Biochemist: What is the target, and where is the site?

Structural biologist: It is a DUF1993 domain-containing protein from Pseudomonadota. The site spans helices, loops and strands, mixing charged and hydrophobic side chains. Every structure and binding outcome here is computed, with nothing measured.

Biochemist: The binder is a nanobody, and both chains are numbered sequentially.

Target: MSLTQLLVPSYRNMLRTLSGLLEKAERQLADRTDELLSARLAADMYPLATQIRFAAYQAQEAVYRLHGQAVPESVQAVADEARNAGEAPGSIADARARLDEALAFLDGVSDDALDDRADQAVVVEVPGGIIFDMTGESFVRDWALPQFYFHVITAYAILRNQGVEIGKADFVPHMFAYLRPGTAPAG

Starting nanobody: EVQLQASGGGLVQAGGSLRLSCAASGRTSSIFRMAWFRQAPGKEREFVTAISLESGSTSYTDSVKGRFTISRDNAKNTVYLEMNSLKPEDTAVYYCATEDVLRVFFLGGGGIYDYWGQGTQVTVSS

What does p.Leu102Phe/p.Val104Leu/p.Gly110Ile do to its CDR3?

Structural biologist: Leu102 grazes target Ile130, Val104 grazes target Tyr46 and Arg83, and Gly110 hydrogen-bonds through its backbone to target Arg40. The variant is predicted to bind far worse than the reference, our best design so far. No reliable pose emerges; the added bulk may crowd the loop.

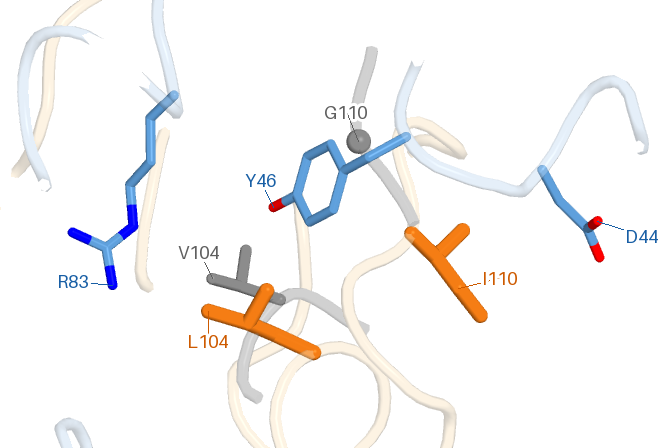
Substitutions p.Gly110Ile/p.Val104Leu near target Asp44, Tyr46 and Arg83, with old side chains gray, new ones orange and target residues blue. Dashes in these pictures mark polar contacts in a single prediction; the description keeps to bonds found in a majority of the models.

Biochemist: And p.Phe32Tyr/p.Glu54Arg/p.Ser55Asp?

Structural biologist: Phe32 in CDR1 rests against target Arg83 and Pro127. In CDR2, Glu54 also meets Pro127, and Ser55 hydrogen-bonds to target Asp80. The predicted effect is strongly negative, and the placement becomes uncertain. Asp55 might repel Asp80, though any of the three could be responsible.

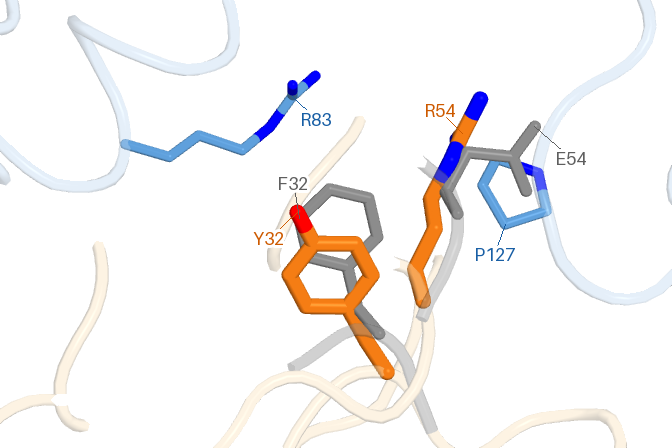
Substitutions p.Phe32Tyr/p.Glu54Arg near target Arg83 and Pro127.

Biochemist: What about p.Arg33Asn/p.Leu102Pro?

Structural biologist: Arg33 in CDR1 forms a salt bridge with target Glu87 and hydrogen-bonds to the target's Arg83 backbone; Leu102 skims target Ile130. This is expected to be a much weaker binder, with no dependable pose. Asparagine lacks arginine's charge and reach, and proline may distort CDR3.

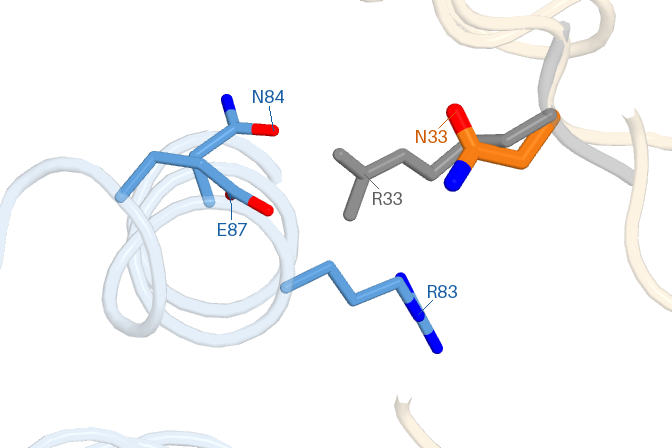
Substitution p.Arg33Asn, overlaid on the reference pose, near target Arg83, Asn84 and Glu87.

Biochemist: How does p.Ser29Phe/p.Gly110Pro fare?

Structural biologist: Ser29 in CDR1 brushes target Gly128, and Gly110 has its backbone bond to target Arg40. The pair is far inferior by the score. The geometry is unresolved, but proline restricts the backbone and lacks an amide hydrogen, which could upset CDR3.

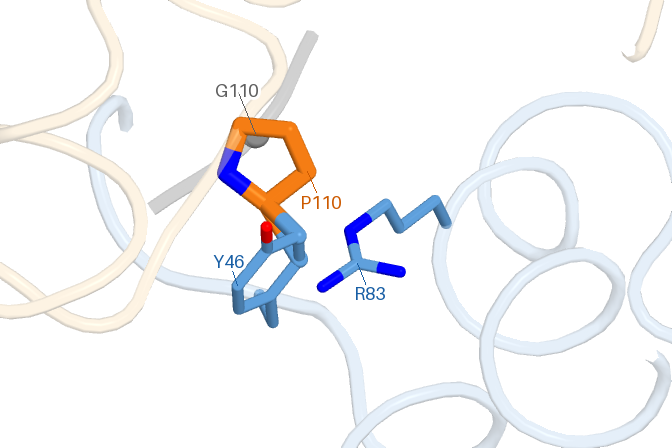
Substitution p.Gly110Pro near target Tyr46 and Arg83.

Biochemist: What happens with p.Ser57Arg/p.Gly109Arg/p.Ile112Thr?

Structural biologist: Ser57 in CDR2 lies against target Asp80 and hydrogen-bonds to target Asn84. In CDR3, Gly109 makes a backbone hydrogen bond to target Tyr46, and Ile112 leans on target Asp44. The variant is predicted to bind worse and has no trustworthy pose. Despite the acidic neighbours, arginine may be too long here.

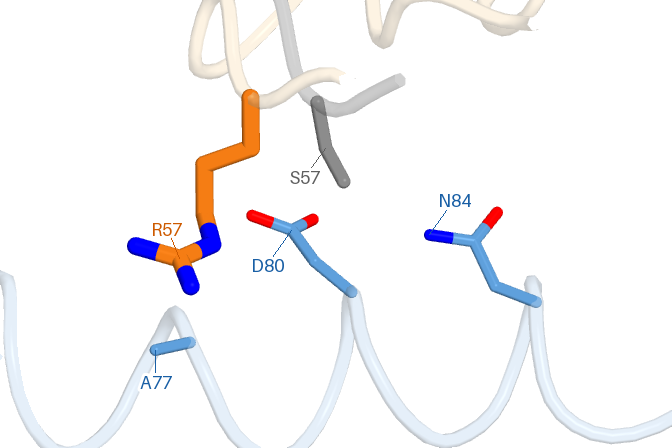
Substitution p.Ser57Arg near target Ala77, Asp80 and Asn84.

Biochemist: And p.Thr58Ile/p.Gly109Tyr/p.Gly110Asn?

Structural biologist: These positions all use backbone hydrogen bonds: CDR2's Thr58 to target Asn84, and the glycines to target Tyr46 and Arg40. The predicted effect is sharply negative. Without a credible pose, I can only suggest that the loop needs glycine's small size or flexibility.

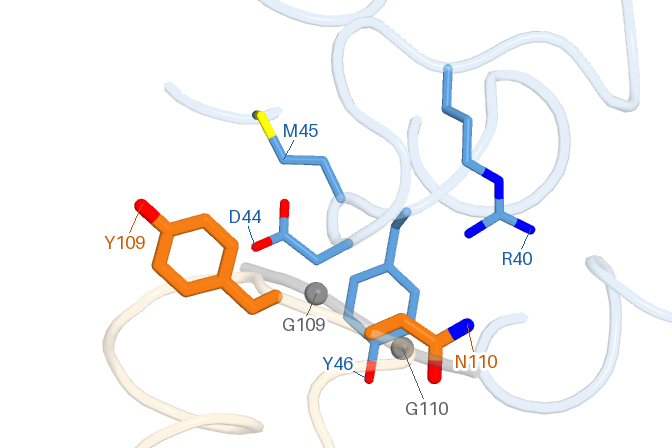
Substitutions p.Gly110Asn/p.Gly109Tyr near target Arg40, Asp44, Met45 and Tyr46.

Biochemist: What of p.Ser57Leu/p.Ser59Phe/p.Gly109Leu?

Structural biologist: Both CDR2 serines contact target Asn84, Ser57 also meets target Asp80, and Gly109 bonds to target Tyr46. A much weaker binder is expected. Its position is uncertain, but bulky hydrophobic groups probably suit the polar helix face poorly.

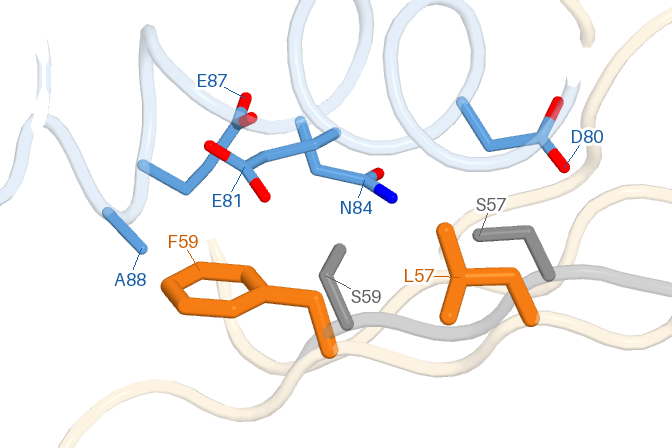
Substitutions p.Ser57Leu/p.Ser59Phe near target Asp80, Asn84 and Glu87.

Biochemist: What does p.Ser55Thr/p.Leu107Arg do?

Structural biologist: Ser55 hydrogen-bonds to target Asp80, while Leu107 in CDR3 has no stable partner. This variant is predicted to bind better and becomes the reference. Thr55 keeps the bond and adds contact with target Gln76, while Arg107 forms a salt bridge with target Asp44. Either could explain the gain.

Elsewhere, binder Phe105 trades target Pro127 for Phe132 and Trp143, and binder Gly111 gains a backbone bond to target Arg40. Binder Arg33 and Thr58 lose their hydrogen bonds to target Arg83 and Asn84, respectively.

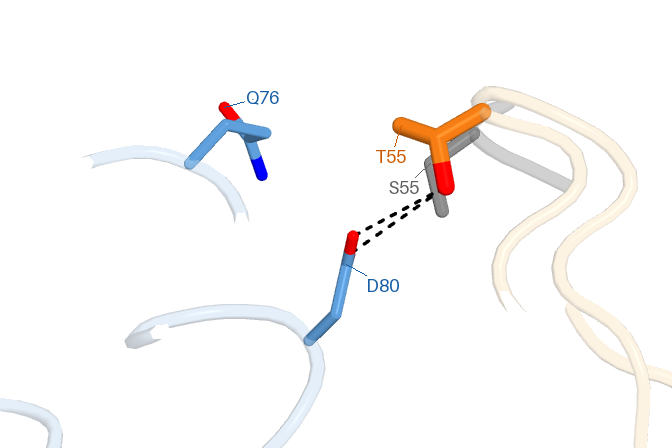
Substitution p.Ser55Thr near target Gln76 and Asp80.

Biochemist: And p.Ser59Gly/p.Tyr113Asn?

Structural biologist: Ser59 sits against target Asn84, and Tyr113 in CDR3 just reaches target Glu87. By the score, the result is inferior. Gly59 only grazes Asn84 and Asn113 has no lasting contact, so trimming these side chains probably removes useful packing.

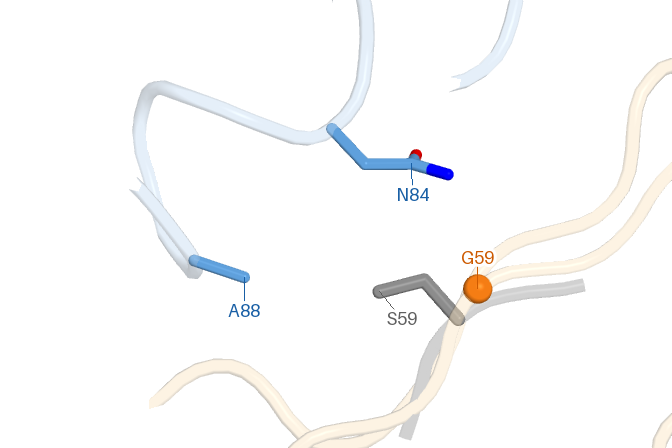
Substitution p.Ser59Gly near target Asn84 and Ala88.

Biochemist: How about p.Phe105Tyr/p.Gly110Val?

Structural biologist: Phe105 in CDR3 nestles against target Val126, Phe132 and Trp143, while Gly110 shares a backbone hydrogen bond with target Asp44. The design is predicted to bind much worse, with no convincing pose. A hydroxyl may suit that hydrophobic patch poorly, or branched valine may strain the loop.

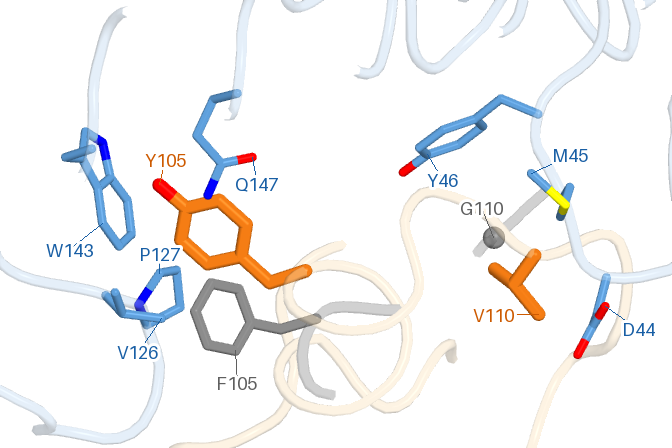
Substitutions p.Gly110Val/p.Phe105Tyr near target Asp44, Tyr46, Val126 and Trp143.

Biochemist: What comes of p.Phe32Asp/p.Phe105Trp/p.Gly108Asp?

Structural biologist: Phe32 rests on target Arg83, Phe105 occupies that hydrophobic patch, and Gly108 in CDR3 brushes target Phe150. The predicted effect is strongly positive, making this the reference. Trp105 contacts target Val126 and Trp143, while Asp108 presses against Phe150 and bonds backbone to backbone with target Tyr46. Asp32 has no steady partner.

Binder Ile112 also gains target Ala43, while binder Gly110 and Gly111 lose backbone bonds to target Asp44 and Arg40, respectively. The broader ring and a reseated loop may help, but no substitution is isolated.

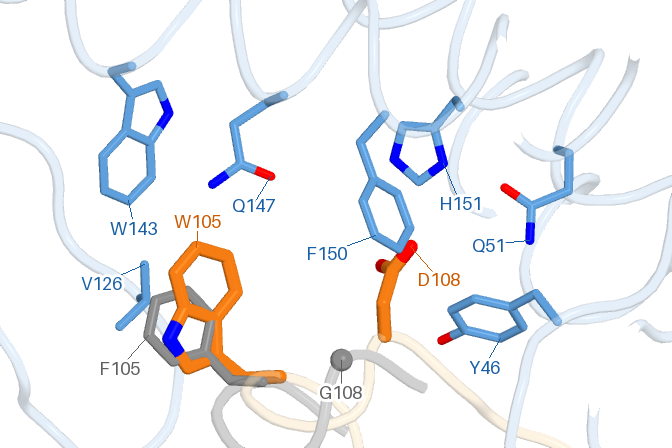
Substitutions p.Phe105Trp/p.Gly108Asp near target Tyr46, Val126, Trp143 and Phe150.

Biochemist: And p.Ser59Lys/p.Gly110Leu?

Structural biologist: Ser59 adjoins target Asn84, and Gly110's backbone bonds to target Arg40. The variant is expected to be a far weaker binder and cannot be placed confidently. Every Gly110 replacement so far accompanies a large drop, suggesting little tolerance for side chains there, though none comes alone.

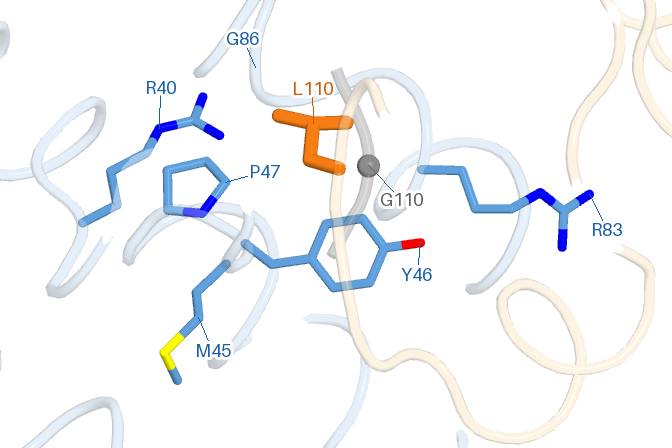
Substitution p.Gly110Leu near target Arg40, Met45, Tyr46 and Arg83.

Biochemist: What about p.Thr58Ala/p.Leu102Ile/p.Gly109Trp?

Structural biologist: All three make only glancing contacts: Thr58 with target Asn84, Leu102 with target Pro127, Gly128 and Ile130, and Gly109 with target Asp44, Met45 and Tyr46. The combination is greatly inferior by the score, and no clear pose results. Tryptophan may not fit where glycine does.

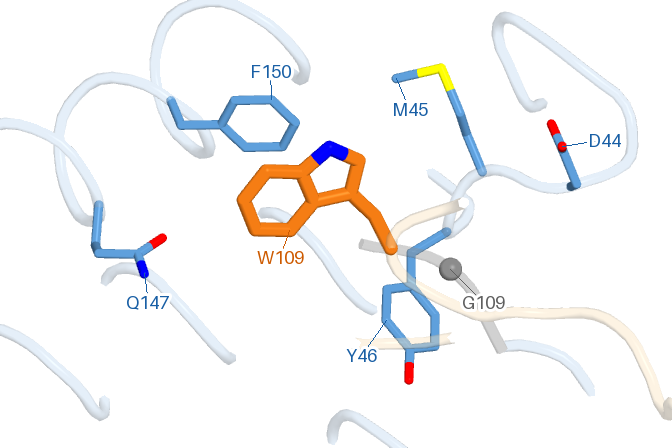
Substitution p.Gly109Trp near target Asp44, Met45 and Tyr46.

Biochemist: How does p.Ser57Thr/p.Ser59Gly/p.Val101Gln compare?

Structural biologist: Ser57 touches target Asp80 and hydrogen-bonds to target Asn84, which Ser59 also contacts. Val101 in CDR3 lies against target Pro127. The variant is predicted to bind far worse. Thr57 bonds to Asp80 instead, Gly59 loses steady contact, and Gln101 still meets Pro127. Losing the hold on Asn84 may matter, as may putting a polar group beside proline.

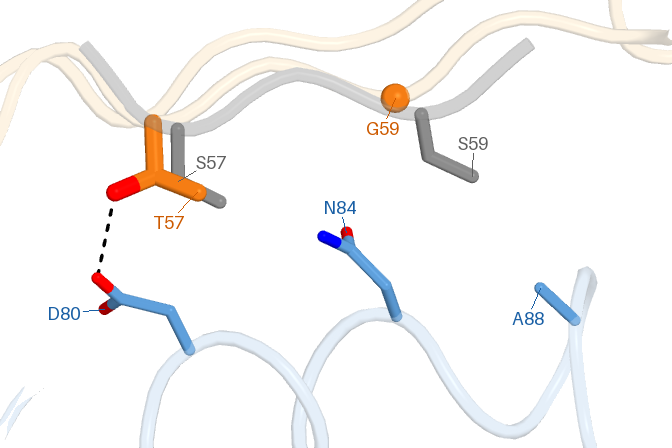
Substitutions p.Ser57Thr/p.Ser59Gly near target Asp80, Asn84 and Ala88.

Biochemist: And p.Trp105Leu/p.Asp108Gly?

Structural biologist: Trp105 covers target Val126 and Trp143; Asp108 meets target Phe150 and the Tyr46 backbone. The predicted effect is heavily negative. Leu105 only skims Val126, and Gly108 grazes target Met45 and Phe150 without the Tyr46 bond, although binder Thr58 regains its bond to target Asn84. Since Asp32 stays, positions 105 and 108 appear to matter, separately or together.

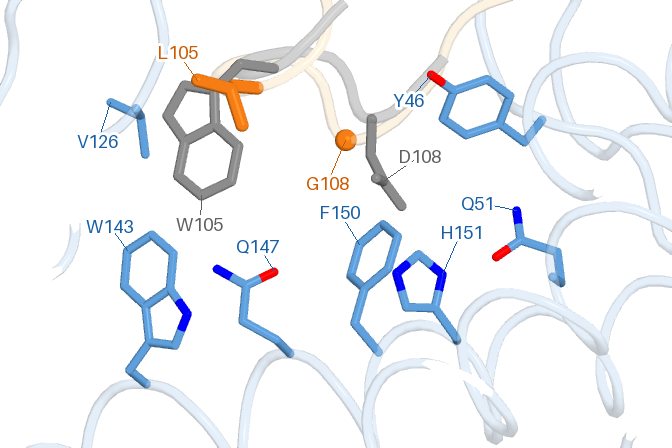
Substitutions p.Asp108Gly/p.Trp105Leu near target Tyr46, Val126, Trp143 and Phe150.

Biochemist: Which design is best overall?

Structural biologist: The one combining rounds eight and eleven, p.Phe32Asp/p.Ser55Thr/p.Phe105Trp/p.Leu107Arg/p.Gly108Asp. It is predicted to bind far better than the start, with moderate confidence in the interface.

Its sequence: EVQLQASGGGLVQAGGSLRLSCAASGRTSSIDRMAWFRQAPGKEREFVTAISLETGSTSYTDSVKGRFTISRDNAKNTVYLEMNSLKPEDTAVYYCATEDVLRVWFRDGGGIYDYWGQGTQVTVSS

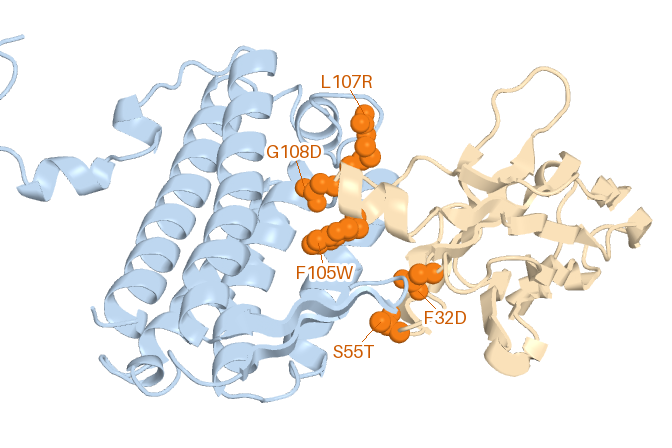
The final complex, with the target pale blue, the binder pale orange and side chains that differ from the start as orange spheres.

Biochemist: So what does this target want from a binder?

Structural biologist: In CDR3, the predictions favor a large aromatic at 105 against target Val126 and Trp143, a positive charge at 107 for target Asp44, and aspartate at 108, contacting target Phe150 and the Tyr46 backbone. Hydrophobic Val101, Val104 and Ile112 cover target Pro127, Tyr46 and Ala43/Asp44, respectively.

On the polar helix, they favor small hydroxyl side chains: binder Thr55, Ser57 and Ser59 along target Asp80 and Asn84. Binder Arg33 also bonds to Asn84, and framework Phe47 meets target Glu87.

They argue against replacing binder Gly109 or Gly110, enlarging Ser57 or Ser59, and stripping Ser59 or shrinking Trp105. Because the substitutions always come in groups, each preference remains an inference.